A glutamine in a loop between a helix and a strand lay at the centre of the binding site on the target, a bacterial DUF3107 domain-containing protein. The binder was an antibody Fv, with its heavy chain (HC) and light chain (LC) each numbered sequentially. All structures and outcomes described here were computational predictions, untested by experiment.

Target sequence: MAKTHKVKISLQASLKEYEFEVDDKKKFISEIEGLIKDQGIYWYTDEDGEVGINAGNINSVEFAEEQDKREAGLV

Starting design: VH: EVQLVQSGAEVKKPGASVKVSCKASGYTFTNYWMHWVRQAPGQGLEWIGGISPFFDETIYRRKFQGRVTMTADTSTSTVYMELSSLRSEDTAVYYCARARNFAFGYWGQGTLVTVSS VL: DVQVTQSPSSLSASVGDRVTITCRSSQSVGILFGFILLSWYLHKPGKAPQLLIYEASSRASGVPDRFSGSGSGTDFTLTISSLQPEDFATYYCMQLSPNLRTFGQGTKVEIK

Co-folded model of the target and the binder:
């Protein structure tokens, strides 16, 4: 099973938070740092469509504790 | 390559308004904030404010709050800065600039706005 | 509000000289994700400003290695190790905070 990382992003002066998963933590960190520094938009897709995060307003980027789950036959 | 091309010089009377444009190319226009910086004759650089075209979100330096309006037209990849109630001290070269590395890495060529009787 | 003061306001120097310009912020310059939010610009009349140094000490693309930046907290320095003819210009530092960008008043470097 591929390892994923749960990310939580909060914005400055806002109660809005974003929560999602990424496959490649190092790639994500490099990408989000660049967008924060350049006041860009980080785009990801969830079940309801595309979500854009105003990276210039990001207050924190947090990762949940990761667990590798290799469970054959589990849903 | 990123390019920012601004509208031409303007001459205005005190009390009027001016609207300067900045057309962007070489990147996804809506995905990045655009800022405005000016320099009056004999003075230093002064940040005015910025706009996020996608979110239609603005920040303005307190000094300009109430006199400045920034807008964006995504169909033409153009940001506008309008400054109202012009005074002689608003005479300046106005630059648009895009952020890079927590700084202003890309600049327009500048637009001279002259306010005189 | 954050005030930024440069020193000196102007200086005269010769080609080959070592030039040092200081930038002092009235409040500690912010650090976001480990990056110091202080930059330096070169500006010549009739030209757009040019970014020289970002994050206090990183040279922007295409900027010669004679330019270097240092500092933290409230005190920052731009150094030109060997002044060249094209370096006669006005230099600005800028601090960045969430809703404010503040430039120093500028330092004019003139030929002696």
């Amino acid at each position: 099973m591929a390892k994923t990382h749960k990310v939580k992003i909060s914005l400055q002066a806002s109660l809005k938070e974003y929560e999602f998963e990424v496959d490649d933590k190092k790639k994500f960190i490099s990408e989000i740092e660049g967008l924060i520094k350049d006041q860009g938009i980080y785009w990801y897709t969830d079940e309801d469509g595309e979500v854009g995060i105003n990276a210039g307003n990001i207050n924190s980027v947090e990762f949940a504790e990761e667990q590798d789950k290799r469970e054959a036959g589990l849903v | 390559e990123v390019q920012l091309v601004q509208s031409g010089a303007e001459v205005k009377k005190p009390g009027a308004s001016v609207k300067v444009s900045c057309k962007a190319s070489g990147y996804t226009f809506t995905n990045y904030w655009m800022h405005w910086v000016r320099q009056a004759p004999g003075q230093g650089l002064e940040w005015i404010g910025g706009i996020s075209p996608f979110f239609d979100e603005t920040i303005y330096r307190r000094k300009f709050q109430g006199r400045v309006t920034m807008t964006a037209d995504t169909s033409t990849s153009t940001v506008y800065m309008e400054l109202s109630s012009l005074r002689s001290e608003d005479t300046a070269v106005y630059y648009c600039a895009r952020a890079r590395n927590f700084a202003f890495g890309y600049w327009g060529q500048g637009t001279l706005v002259t306010v005189s009787s | 509000d954050v005030q930024v003061t440069q020193s000196p306001s102007s200086l005269s120097a010769s080609v080959g000289d070592r030039v040092t310009i200081t930038c002092r912020s009235s409040q500690s310059v912010g650090i976001l994700f480990g990056f110091i939010l202080l930059s330096w610009y070169l500006h010549k009349p009739g030209k757009a400003p040019q970014l020289l140094i970002y994050e206090a000490s990183s040279r922007a693309s295409g900027v010669p290695d004679r330019f270097s930046g240092s500092g933290s907290g409230t005190d920052f320095t731009l150094t030109i190790s060997s002044l060249q003819p094209e370096d006669f210009a006005t230099y600005y530092c800028m601090q960045l905070s969430p809703n404010l960008r503040t430039f120093g008043q500028g330092t004019k470097v003139e030929i002696k």

In the starting model, that glutamine, target Gln39, was held by HC Trp33 and His35. On the preceding helix, target Asp38 formed salt bridges with HC Arg98 and Arg100, while target Ile36 and Lys37 lay against phenylalanines from both chains. On the following strand, target Ile41 and Trp43 met HC Phe54. Each candidate was built on the best design so far, termed the baseline, and compared with it.

## Candidate 1: HC 54 and 57

With histidine in place of HC Phe54 and aspartate in place of HC Glu57, the binder was predicted to hold the target far more loosely. In CDR-H2, the phenylalanine had covered target Ile41 and Trp43, and the glutamate had hydrogen-bonded to target Asn54 and Asn57. A more polar ring and a shorter acid may have served these partners poorly, but the complex could not be modelled reliably and neither mutation could be singled out. The starting design remained the baseline.

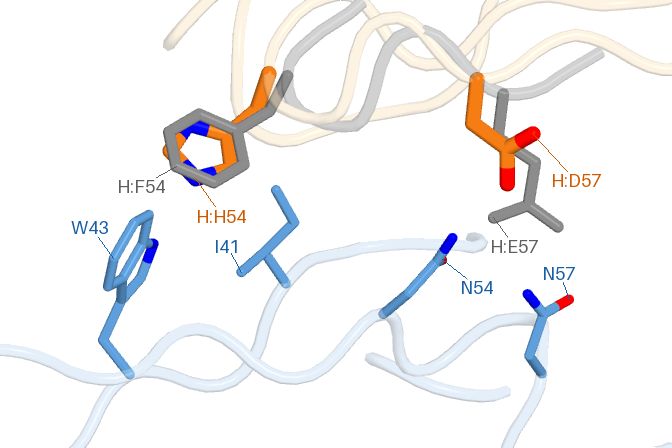
Histidine in place of HC Phe54 and aspartate in place of HC Glu57, with old side chains gray, new ones orange, and target Ile41, Trp43, Asn54 and Asn57 blue. Each close-up shows one of several predicted models, with close polar atoms joined by dashes; the text follows the consensus of the predictions, so the two can differ.

## Candidate 2: HC 99

The binder with arginine in place of HC Ala99 was predicted to outbind the baseline. The alanine, in CDR-H3, had rested against target Asp38 and Gln39. Arginine kept these contacts and added hydrogen bonds to the backbone of target Ile36 and Lys37. Carbonyls exposed at the end of a helix suit a positively charged donor, which probably outweighed the loss of a backbone hydrogen bond between HC Asn101 and target Lys37 and of contact between HC Phe55 and target Ile53. The mutation was carried forward.

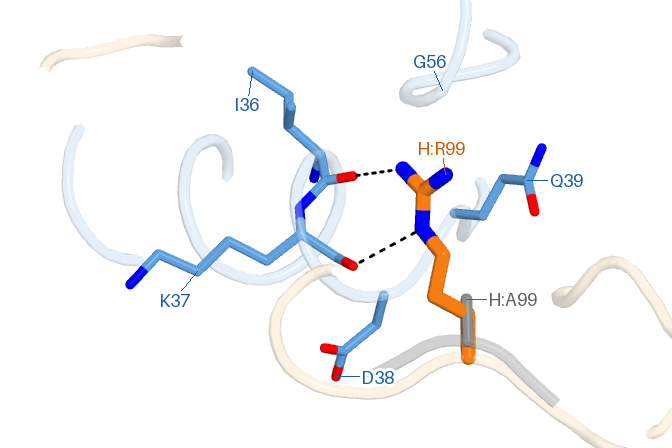
Arginine in place of HC Ala99, with target Ile36, Lys37, Asp38 and Gln39.

## Candidate 3: HC 33 and LC 32

Once leucine was put in place of HC Trp33 and phenylalanine in place of LC Leu32, the modelled interaction was undermined. The new CDR-H1 leucine still touched target Gln39, but the backbone hydrogen bond to that residue disappeared, as did the bonds from the tryptophan and HC Glu57 to target Asn54. In CDR-L1, phenylalanine met target Ile36, whereas leucine had met target Ala72 and Leu74. Removal of the large, hydrogen-bonding indole was a plausible cause, though it was not tested alone. Neither mutation was kept.

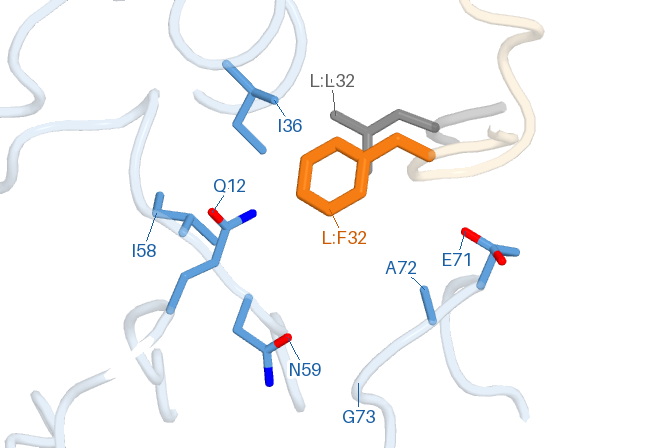
Phenylalanine in place of LC Leu32, with target residues including Gln12, Ile36, Ile58 and Ala72.

## Candidate 4: HC 102 and LC 33

With aspartate in place of HC Phe102 and leucine in place of LC Phe33, predicted binding became much looser. Both rings had lain against target Ile36. The aspartate retained only the packing and backbone hydrogen bond with target Lys37, and the leucine settled against target Glu33. Although LC Leu32 moved onto target Ile36, it apparently could not replace the aromatic cover, and a carboxylate would be costly beside so nonpolar a patch. The pair was discarded.

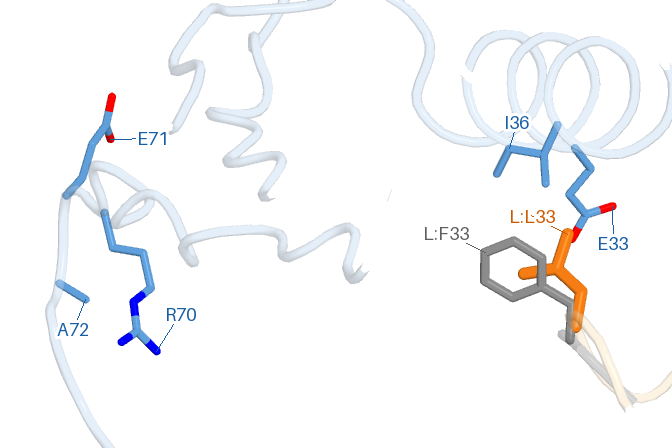
Leucine in place of LC Phe33, with target residues including Glu33, Ile36 and Arg70.

## Candidate 5: HC 98

The binder with glutamine in place of HC Arg98 underperformed the baseline in the prediction. The arginine, at the base of CDR-H3, had formed a salt bridge with target Asp38, whereas glutamine found no lasting partner on the target. The salt bridge from HC Arg100 to the same aspartate also lapsed into simple packing. Losing this charge pairing with little in return, beyond renewed contact between HC Phe55 and target Ile53, probably explained the decline. Arginine was retained.

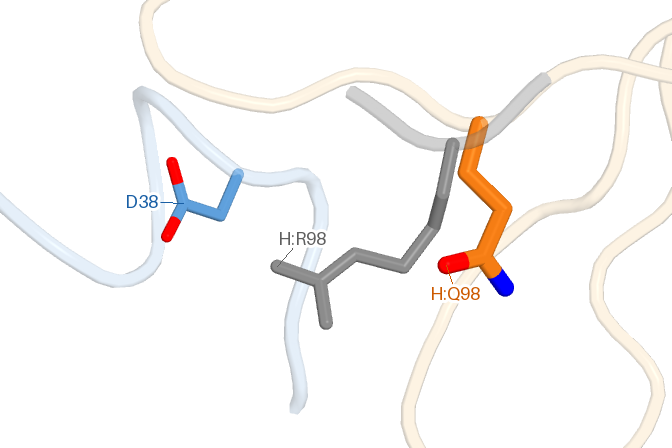
Glutamine in place of HC Arg98, with target Asp38.

## Candidate 6: HC 32 and 33

Once leucine stood in place of HC Tyr32 and isoleucine in place of HC Trp33, the computed interaction was severely weakened. The tyrosine had contacted target Leu35, Asp38 and Gly40, and the tryptophan had engaged target Gln39 and Asn54. No dependable binding geometry emerged for the new residues. Smaller aliphatic side chains presumably could not reproduce the broad surface that the two rings presented to the central loop. The baseline was unchanged.

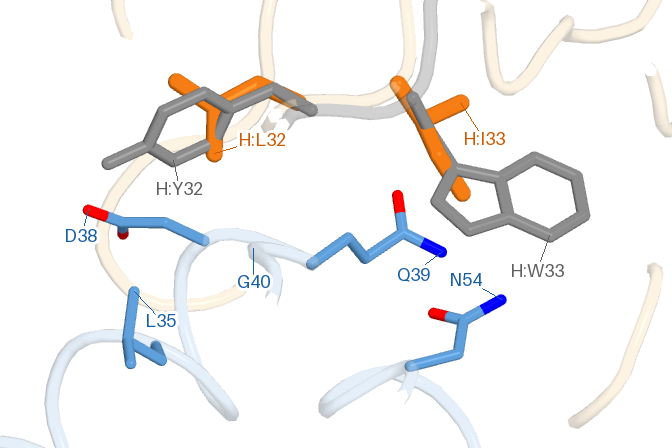
Leucine in place of HC Tyr32 and isoleucine in place of HC Trp33, with target Leu35, Asp38, Gln39, Gly40 and Asn54.

## Candidate 7: HC 31 and LC 101

With aspartate in place of HC Asn31 and tyrosine in place of LC Arg101, the binder was expected to grip the target more tightly. Aspartate, nearly identical to asparagine in shape, preserved the backbone hydrogen bond to target Ile41 and the hydrogen bond to target Trp43, and also packed against that isoleucine. In CDR-L3, tyrosine only grazed target Gln39, as arginine had. A carboxylate may have been a better acceptor for the indole NH of target Trp43, but the gain could not be assigned to either mutation. Both entered the baseline.

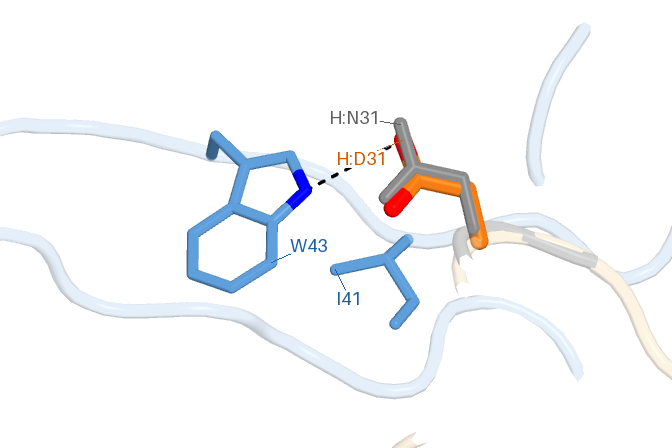
Aspartate in place of HC Asn31, with target Ile41 and Trp43.

## Candidate 8: HC 99 and 102

The binder with leucine in place of HC Arg99 and proline in place of HC Phe102 fell far short of the baseline in predicted binding. Both original residues had hydrogen-bonded to the backbone at the end of the target helix, and the ring had covered target Ile36 and Lys37. The candidate could not be placed on the target with confidence. Leucine has no side-chain donor and proline no backbone NH, so the hold of CDR-H3 on the helix was probably lost. Both mutations were dropped.

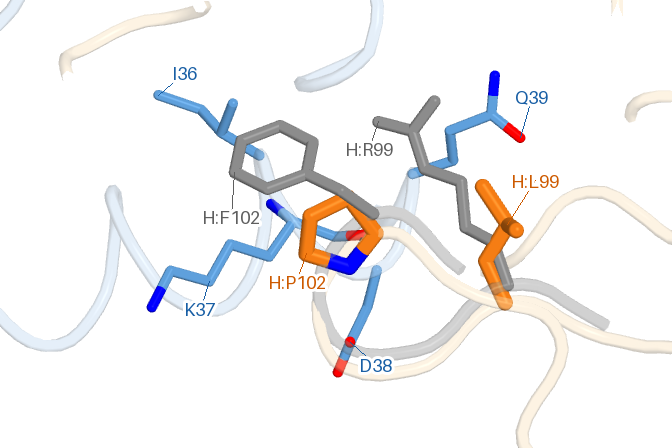
Leucine in place of HC Arg99 and proline in place of HC Phe102, with target Ile36, Lys37, Asp38 and Gln39.

## Candidate 9: LC 32

Once isoleucine was introduced in place of LC Leu32, the predicted interaction was essentially preserved. In this baseline the leucine only brushed target Ile36, and isoleucine made no persistent contact, while neighbouring LC Phe33 gained one with target Glu33. An exchange of similar side chains at the rim seemed to matter little, and leucine stayed.

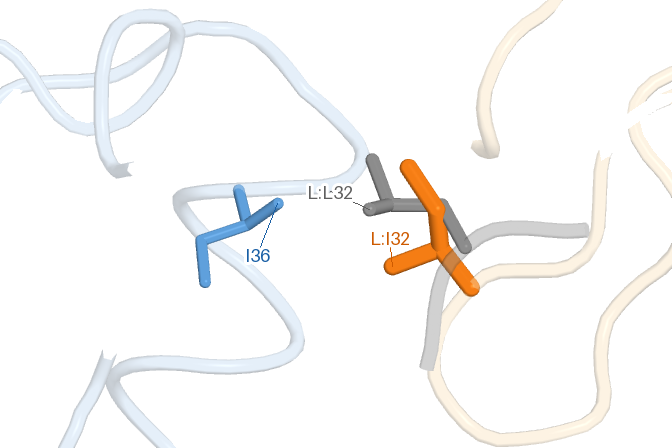
Isoleucine in place of LC Leu32, with target Ile36.

## Candidate 10: HC 52 and LC 96

With leucine in place of HC Ser52 and asparagine in place of LC Leu96, modelled binding became tighter. The CDR-H2 serine had made no stable contact, but leucine reached target Ile41 and Asn54. Nearby, HC Phe55 shifted from target Asn54 to Gly52, and HC Glu57 lost its hydrogen bond to target Asn54. LC position 96 engaged the target neither before nor after. Added nonpolar packing was therefore the likelier explanation, although an indirect contribution from the LC could not be excluded. Both mutations were carried forward.

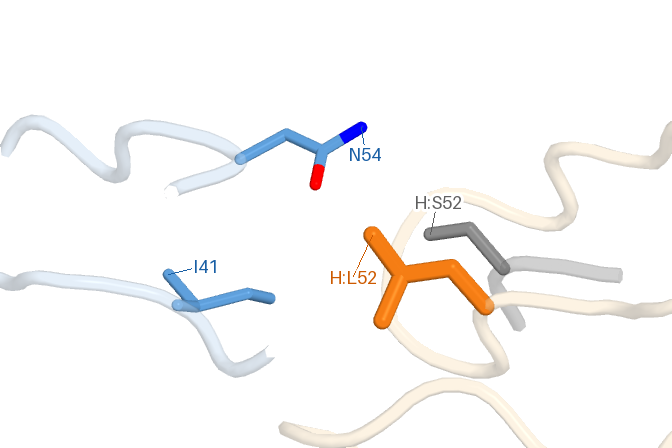
Leucine in place of HC Ser52, with target Ile41 and Asn54.

## Candidate 11: LC 97

The binder with glutamate in place of LC Ser97 roughly matched the baseline in predicted affinity. The serine, in CDR-L3, had no consistent contact with the target, and glutamate merely skimmed target Leu74. The new charge appeared neither to find a partner nor to disturb the interface, and it was not adopted.

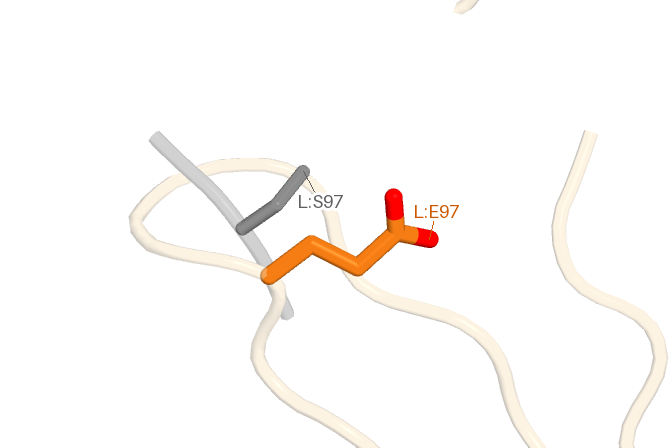
Glutamate in place of LC Ser97, with no target residue near enough to be drawn.

## Candidate 12: HC 98 and LC 98

Once isoleucine was put in place of HC Arg98 and tyrosine in place of LC Pro98, the computed interaction stayed about as strong as before. Isoleucine gave up the salt bridge with target Asp38 and made no steady contact of its own, while tyrosine packed against target Gln12, which proline had scarcely reached. Given the cost of glutamine at HC 98, the tyrosine may have offset a loss, or isoleucine may simply have been better tolerated in this later design. The baseline was left as it was.

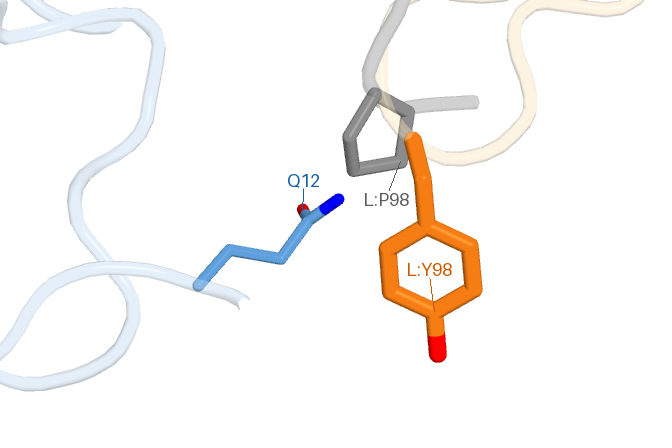
Tyrosine in place of LC Pro98, with target Gln12.

## Candidate 13: HC 54 and 101

With tyrosine in place of HC Phe54 and aspartate in place of HC Asn101, the binder was predicted to bind much as before. Tyrosine covered target Ile41 and Trp43 just as phenylalanine had. Aspartate kept the backbone hydrogen bond with target Asp38 and regained one with target Lys37, but brought its negative charge close to that of target Asp38. These effects may have cancelled, and neither mutation was taken up.

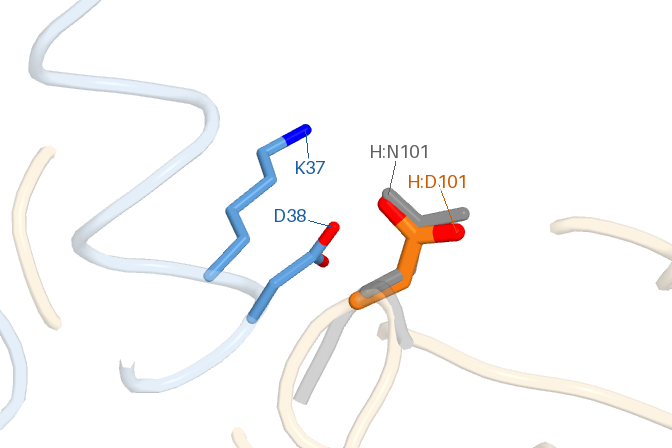
Aspartate in place of HC Asn101, with target Lys37 and Asp38.

## Candidate 14: HC 31 and 99

The binder with threonine in place of HC Asp31 and serine in place of HC Arg99 was predicted to underperform the baseline by a wide margin. The aspartate had bonded to target Ile41 and Trp43, and the arginine to the backbone of target Ile36 and Lys37. The new complex was too uncertain for its contacts to be read. Serine lacks the reach of arginine, but the starting design had been modelled in complex with only alanine there, so weakening both sides of the site together may have mattered. The pair was rejected.

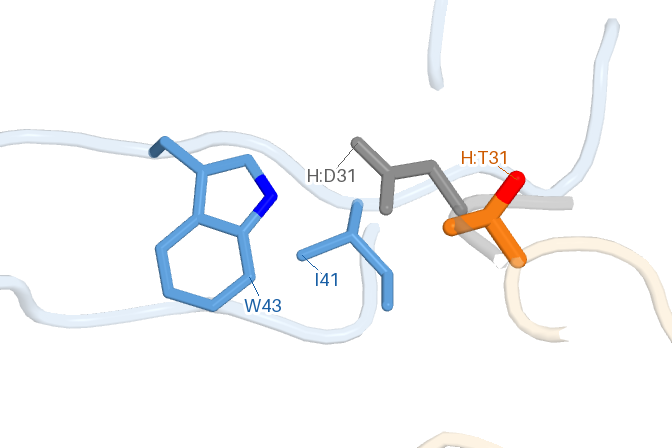
Threonine in place of HC Asp31, with target Ile41 and Trp43.

## Candidate 15: HC 57 and 99

Once valine stood in place of HC Glu57 and tryptophan in place of HC Arg99, the modelled interaction was greatly undermined. The glutamate had by then only glancing contact with target Asn54 and Asn57, and valine had none that persisted. Tryptophan lay against target Asp38 and Gln39 without the hydrogen bonds that arginine had made to the helix backbone. A rigid, uncharged ring probably fitted this position poorly, although its effect was not separated from that of valine. Neither mutation was kept.

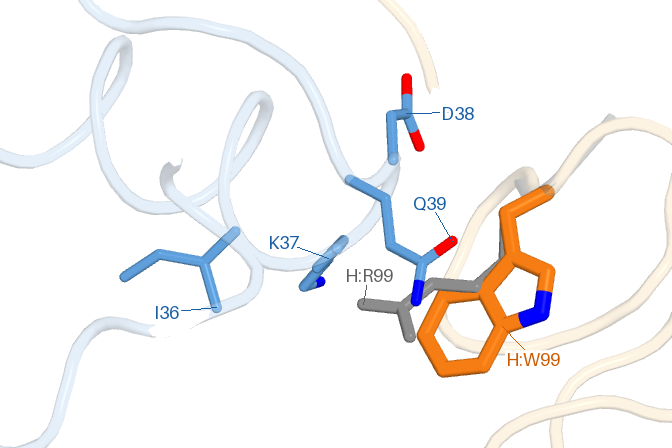
Tryptophan in place of HC Arg99, with target Ile36, Lys37, Asp38 and Gln39.

## The resulting design

Candidate 10 was the best design overall, with a confidently modelled interface and far better predicted binding than the start. It carried the new residues Asp31, Leu52 and Arg99 in the HC, and Asn96 and Tyr101 in the LC.

Final design: VH: EVQLVQSGAEVKKPGASVKVSCKASGYTFTDYWMHWVRQAPGQGLEWIGGILPFFDETIYRRKFQGRVTMTADTSTSTVYMELSSLRSEDTAVYYCARRRNFAFGYWGQGTLVTVSS VL: DVQVTQSPSSLSASVGDRVTITCRSSQSVGILFGFILLSWYLHKPGKAPQLLIYEASSRASGVPDRFSGSGSGTDFTLTISSLQPEDFATYYCMQNSPNLYTFGQGTKVEIK

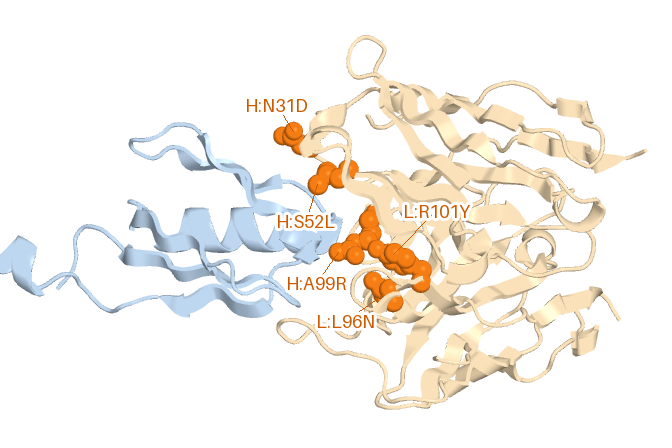
The whole final complex, with the target pale blue, the binder pale orange and the side chains that differ from the start as orange spheres.

At the target helix, the predictions favored arginine at HC 99, donating hydrogen bonds to the backbone of target Ile36 and Lys37; this was the only gain traced to a single mutation. They also favored aromatic cover of the helix by HC Phe102 and LC Phe33. Opposite charges completed this region, with LC Glu55 facing target Lys37 and HC Arg98 facing target Asp38, although that arginine was dispensable in one paired change.

Around target Gln39, the preferred arrangement was large rings at HC 32 and 33, accompanied by a hydrogen bond from HC His35. Target Ile41 and Trp43 were best served by designs with aspartate at HC 31, leucine at HC 52 and phenylalanine or tyrosine at HC 54, while the peripheral LC positions 32 and 97 tolerated isoleucine and glutamate, respectively. Largely on the evidence of paired mutations, the predictions argued against exchanging the central aromatic residues for smaller or charged ones, and against giving up the long, positively charged donor at HC 99.